The starting design is an antibody Fv that rests mainly on its heavy-chain loops, against a largely helical face of an MmcQ/YjbR family DNA-binding protein from Amycolatopsis. All structures and binding effects here are computed predictions, not laboratory measurements.

The target: MLEPAEVRRIAMALPEVTEAGEGTTPCFQVRRRTFAALVADGTRAHLHLKEADVRAAVEEDPAVFSGQIRQRRLLLEVDLATVDPELFRGLTERAWAWRAPRRLADAGGR

The starting design: VH: QVQLVQSGAEVRKPGASVKVSCKASGDIFKVRTVSWVRQAPGQGLEWMGSIIPYFGITAYAQKFQGRVTITADESTSTAYMELSSLRSEDTAIYYCARSKKLPGAFDSWGKGTLVTVSS VL: DIQMTQSPSTLSASIGDRVTITCRASEGISNYLAWYQQKPGKAPKLLIYKASTLQSGAPSRFSGSGSGTDFTLTISSLQPDDFATYYCQQYYRSPLTFGGGTKLEIK

Numbering runs sequentially along each chain, without an antibody scheme. In CDR-H2, heavy-chain Tyr54 hydrogen-bonds to target Asp53, while heavy-chain Ile52, Phe55 and Ile57 cover a target patch that includes Ala56, Ala57, Leu87, Gly90 and Leu91. CDR-H1 and CDR-H3 meet the target's acidic Glu59, Glu60, Asp61 and Asp84. This design is our first reference, the best so far, on which each round builds and against which it is judged.

Round 1 changes heavy-chain valine 31 to isoleucine and tyrosine 54 to tryptophan. Predicted affinity is compromised. In the reference, Val31 sits against target Ala56 and Glu59, and Tyr54 bonds to target Asp53. The variant cannot be placed reliably, so crowding by the larger side chains is only a possibility.

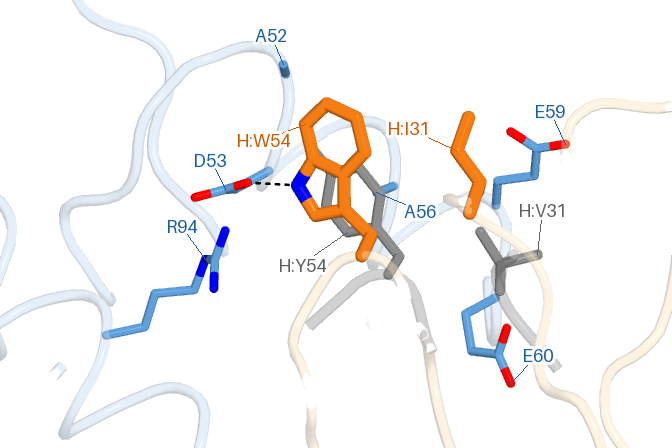
Heavy-chain tyrosine 54 to tryptophan and valine 31 to isoleucine, with old side chains gray, new ones orange, and target residues including Asp53, Ala56 and Glu59 blue. Here and below, any dashes link polar atoms that lie close in one sampled model; the text counts only contacts that most of the models share.

Round 2 takes heavy-chain valine 31 to aspartate, arginine 32 to lysine and isoleucine 57 to methionine. Modelled binding seems weaker than for the reference. No dependable pose emerges, but aspartate may be repelled by target Glu59, and flexible methionine may fit target Leu87, Gly90 and Leu91 less neatly than isoleucine.

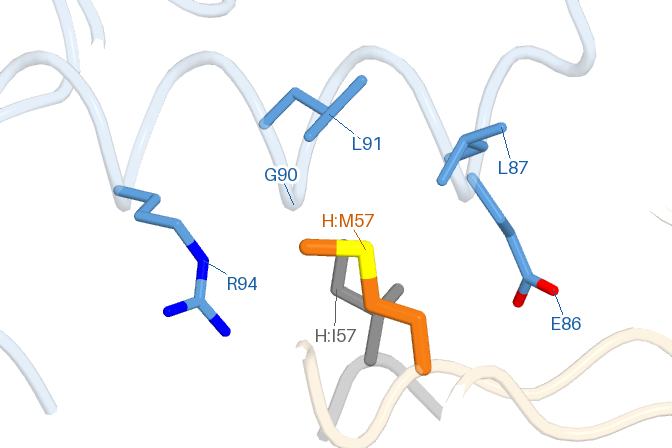
Heavy-chain isoleucine 57 to methionine, beside target Leu87, Gly90 and Leu91.

Round 3 combines heavy-chain proline 103 to isoleucine with light-chain arginine 93 to tyrosine and serine 94 to isoleucine. Our model estimates that this diminishes binding. The proline rests on target Asp84, while the light-chain pair only grazes the target. With the variant's placement uncertain, the contacts offer no explanation.

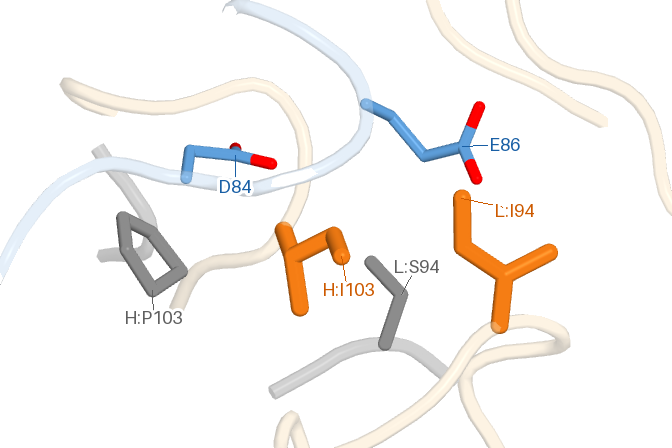
Heavy-chain proline 103 to isoleucine and light-chain serine 94 to isoleucine, near target Asp84 and Glu86.

Round 4 switches heavy-chain arginine 32 to asparagine and tyrosine 54 to phenylalanine. Next to the reference, the variant is predicted to bind worse. Its pose is unresolved, but it lacks both a positive charge near target Glu59 and Glu60 and the hydroxyl that bonds to target Asp53. Either loss could matter.

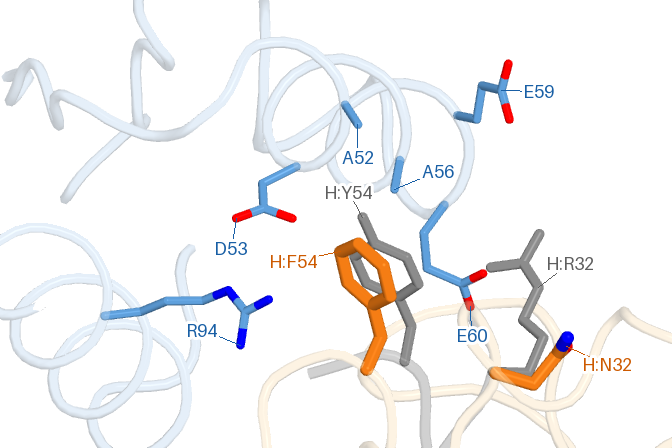
Heavy-chain tyrosine 54 to phenylalanine and arginine 32 to asparagine, with target Asp53, Glu59 and Glu60.

Round 5 changes heavy-chain phenylalanine 55 to tyrosine and isoleucine 57 to glutamate. Expected affinity drops. Both original side chains lie on the largely nonpolar patch around target Leu91. Burying a hydroxyl or a charge there is plausibly costly, though there is no trustworthy pose to confirm it.

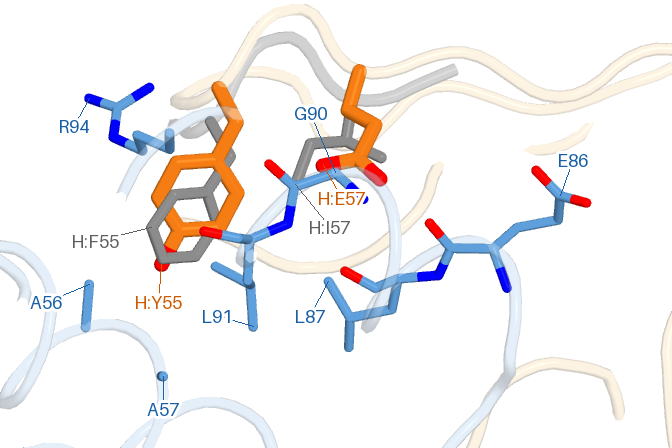
Heavy-chain phenylalanine 55 to tyrosine and isoleucine 57 to glutamate, laid onto the reference pose by target Ala57, Leu87 and Leu91.

Round 6 turns heavy-chain valine 31 and arginine 32 both to serine. Computed binding strength looks lower than the reference's. The variant finds no clear seat. Small serines may give up the valine's packing against target Ala56 and Glu59, along with the arginine's attraction to an acidic surface.

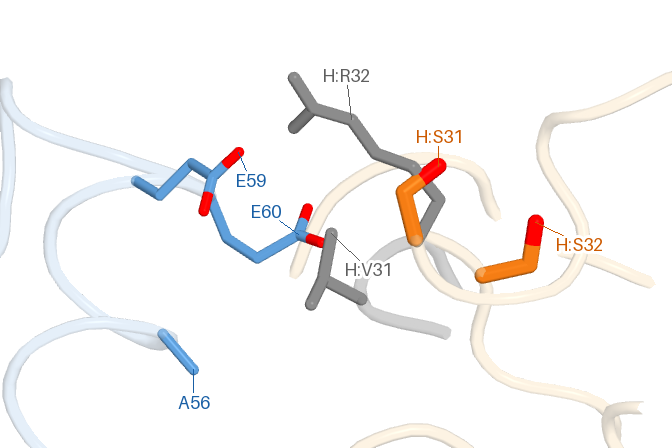
Heavy-chain valine 31 and arginine 32 to serine, near target Ala56, Glu59 and Glu60.

Round 7 takes heavy-chain lysine 101 to leucine and proline 103 to tyrosine, plus light-chain tyrosine 92 to tryptophan. The model estimates a loss of binding. In the reference, the lysine meets target Asp61, the proline meets target Asp84, and the light-chain tyrosine brushes target Met1. The new contacts are uncertain, but bulky, uncharged groups may suit those aspartates poorly.

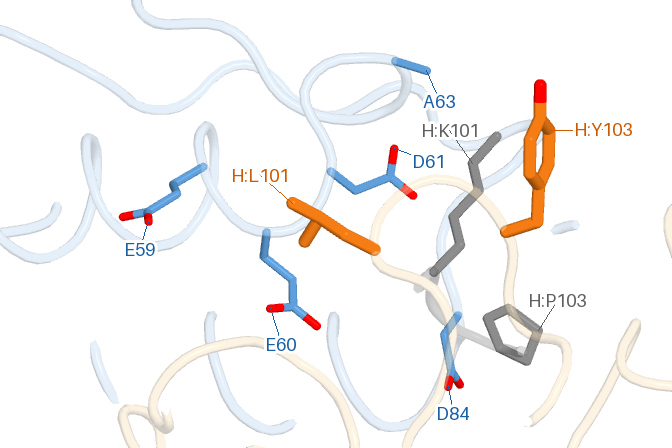
Heavy-chain proline 103 to tyrosine and lysine 101 to leucine, overlaid on the reference pose near target Asp61 and Asp84.

Round 8 changes heavy-chain valine 31 and leucine 102 both to proline. This variant is predicted to bind better and becomes the reference. Pro31 keeps the contact with target Glu59 but drops Ala56, and Pro102 loses the leucine's steady contact with target Glu60. These contacts do not explain the gain. Proline restricts the backbone, so one or both substitutions may hold a loop in a useful shape.

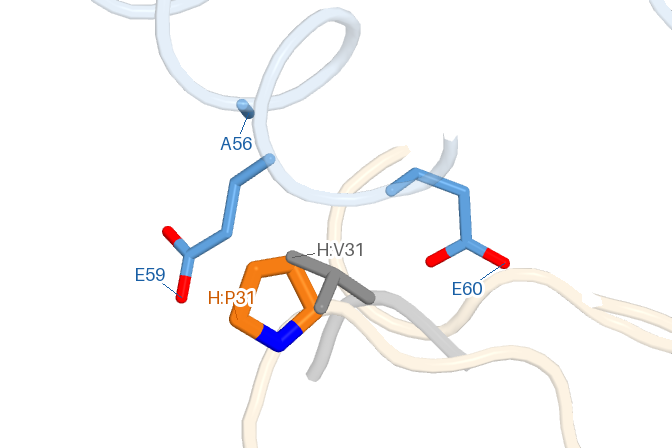
Heavy-chain valine 31 to proline, beside target Ala56, Glu59 and Glu60.

Round 9 pairs heavy-chain threonine 33 to tyrosine with light-chain serine 94 to histidine. Predicted affinity suffers. In the new reference, Thr33 hydrogen-bonds to target Glu60 through both backbone and side chain, and Ser94 does likewise with target Asp84. Tyrosine keeps only the backbone bond, and histidine merely skims target Asp84 and Glu86. Short hydroxyl side chains appear to fit these carboxylates better than rings do.

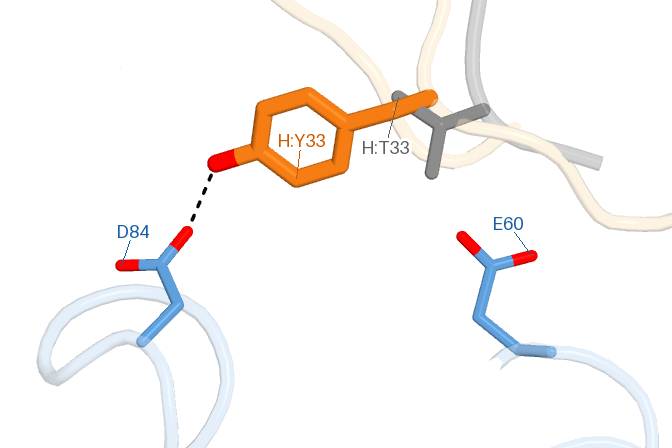
Heavy-chain threonine 33 to tyrosine, with target Glu60 and Asp84.

Round 10 takes heavy-chain proline 31 to valine and arginine 32 to tyrosine, with light-chain serine 94 to leucine. Modelled binding seems far weaker than for the reference. No convincing pose remains. The substitutions remove the proline resting on target Glu59, a nearby positive charge and the hydroxyl bonded to target Asp84, and their effects cannot be separated.

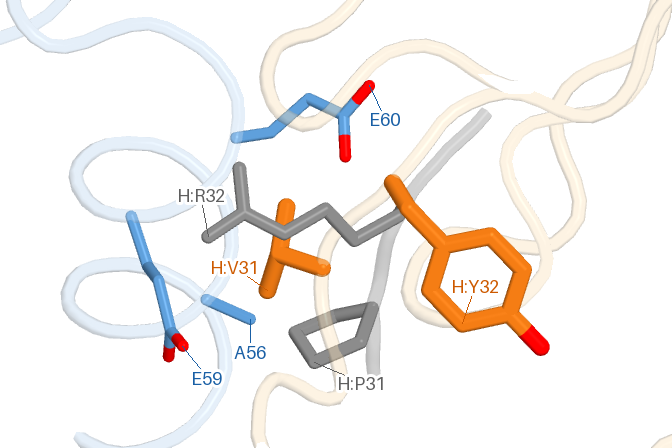
Heavy-chain proline 31 to valine and arginine 32 to tyrosine, laid onto the reference pose by target Glu59 and Glu60.

Round 11 changes heavy-chain isoleucine 52 to valine, serine 99 to glycine and lysine 101 to threonine. Our model estimates that this boosts binding, and all three carry forward. Val52 stays against target Glu60 but no longer reaches Leu87. Position 101 shifts from target Pro62 to Asp61, and position 99 has no lasting contact before or after. These small rearrangements leave the source of the gain unclear.

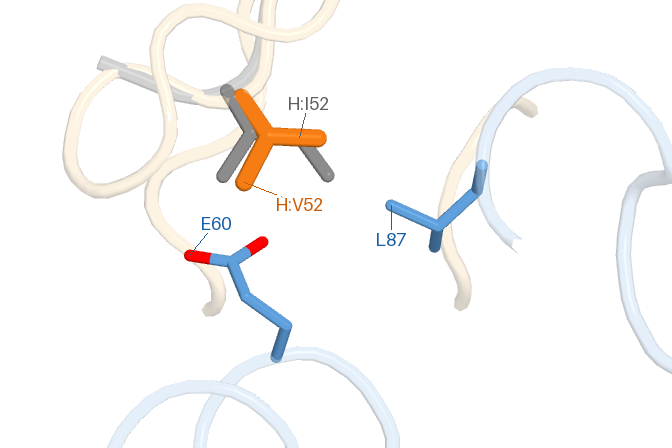
Heavy-chain isoleucine 52 to valine, with target Glu60 and Leu87.

Round 12 combines heavy-chain tyrosine 54 to lysine with light-chain tyrosine 92 to valine and arginine 93 to asparagine. Against the reference, it is expected to bind far worse. It removes the rings lying on target Asp53, Ala56 and Met1, plus an arginine at the interface's edge, and cannot be positioned with confidence. A positive charge near target Asp53 apparently does not make up for those losses.

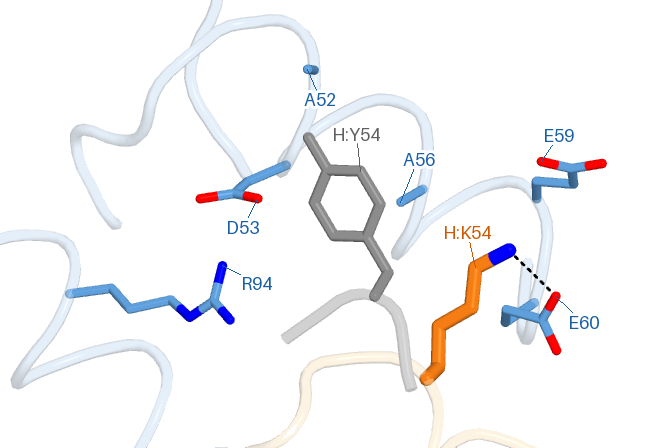
Heavy-chain tyrosine 54 to lysine, near target Asp53 and Ala56.

Round 13 switches heavy-chain arginine 32 to histidine and threonine 58 to tyrosine. Predicted affinity is severely compromised. Arg32 only brushes target Glu59 and Glu60, and Thr58 hardly reaches target Glu86, so the old contacts explain little and the new ones are unresolved. Lost charge attraction or added bulk could be responsible.

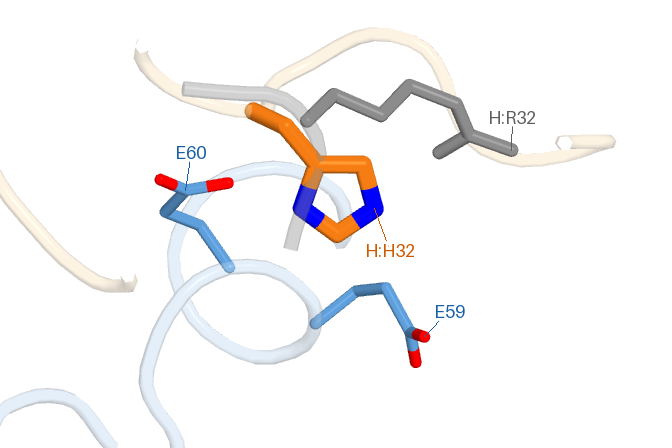
Heavy-chain arginine 32 to histidine, beside target Glu59 and Glu60.

Round 14 changes heavy-chain phenylalanine 29 to tyrosine and proline 103 to arginine. Computed binding strength seems higher, making this the new reference. Pro103 has no steady contact by this stage, whereas Arg103 forms a salt bridge with target Asp61. Position 29 makes no stable contact either way, and light-chain Ser94 loses its backbone bond to target Asp84. The salt bridge is the likeliest explanation, although the arginine is not tested alone.

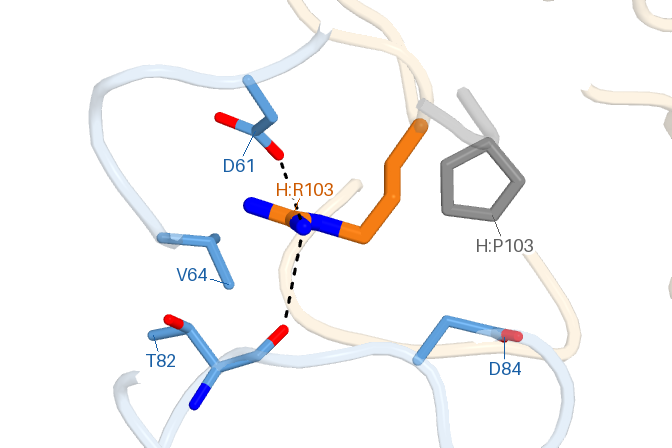
Heavy-chain proline 103 to arginine, among target Asp61, Val64, Thr82 and Asp84.

Round 15 takes heavy-chain threonine 101 to lysine, with light-chain threonine 53 to isoleucine and tyrosine 91 to aspartate. The model estimates essentially unchanged binding, so the reference stays. None of these positions holds the target steadily in the reference, and afterwards only the lysine grazes target Asp61. Elsewhere, heavy-chain Lys30 and Arg103 and light-chain Tyr32 gain packing against target Glu59, Asp84 and Thr82 respectively, with no net predicted benefit.

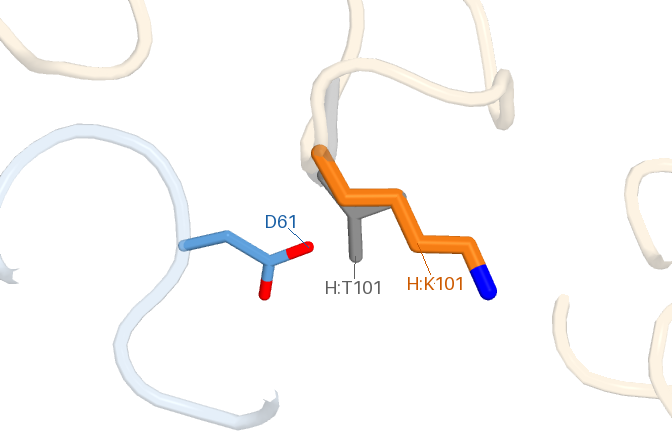
Heavy-chain threonine 101 to lysine, near target Asp61.

Round 16 changes heavy-chain tyrosine 54 to glutamate and phenylalanine 55 to isoleucine. Next to the reference, the variant is predicted to bind far worse. The original rings span target Asp53, Ala56, Ala57, Leu91 and Arg94. No reliable pose is found, but glutamate probably repels target Asp53, and isoleucine may cover too little of the patch.

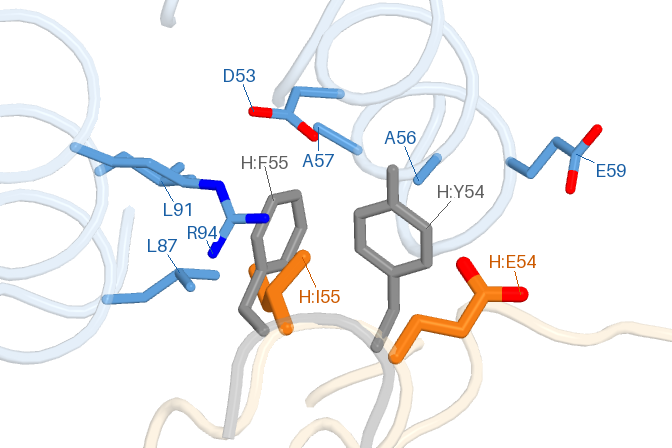
Heavy-chain phenylalanine 55 to isoleucine and tyrosine 54 to glutamate, overlaid on the reference pose with target Asp53, Ala56, Leu91 and Arg94.

The best design overall comes from round 14 and is predicted to bind far better than the start, with a confidently modelled interface. It carries heavy-chain Tyr29, Pro31, Val52, Gly99, Thr101, Pro102 and Arg103, with the light chain unchanged.

Its sequence: VH: QVQLVQSGAEVRKPGASVKVSCKASGDIYKPRTVSWVRQAPGQGLEWMGSIVPYFGITAYAQKFQGRVTITADESTSTAYMELSSLRSEDTAIYYCARGKTPRGAFDSWGKGTLVTVSS VL: DIQMTQSPSTLSASIGDRVTITCRASEGISNYLAWYQQKPGKAPKLLIYKASTLQSGAPSRFSGSGSGTDFTLTISSLQPDDFATYYCQQYYRSPLTFGGGTKLEIK

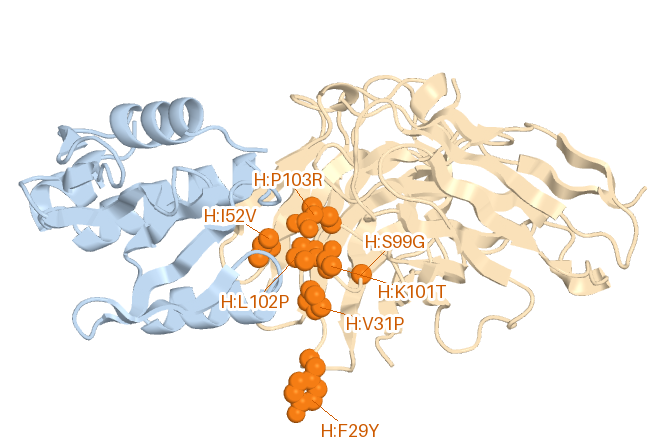
The whole final complex, with the target pale blue, the binder pale orange and side chains that differ from the start as orange spheres.

The predictions favor a binder that covers this target's nonpolar patch and meets the surrounding acids with hydrogen bonds and well-placed positive charge. On the patch, that means heavy-chain Tyr54, whose hydroxyl reaches target Asp53, alongside aromatic Phe55 and aliphatic Ile57. Among the acids, it means small hydroxyl side chains, with heavy-chain Thr33 at target Glu60 and light-chain Ser94 at target Asp84, and the long, positive heavy-chain Arg103 at target Asp61. In the final model, heavy-chain Pro31, Val52 and Pro102 also close around target Glu60, and the backbone of heavy-chain Arg32 bonds to it.

Because the substitutions come in groups, lessons about single positions remain inferences. Still, the predictions argue against replacing heavy-chain Arg32, Tyr54, Phe55 or Ile57, against acidic side chains at heavy-chain positions 31, 54 and 57, and against bulky residues in place of heavy-chain Thr33 or light-chain Ser94.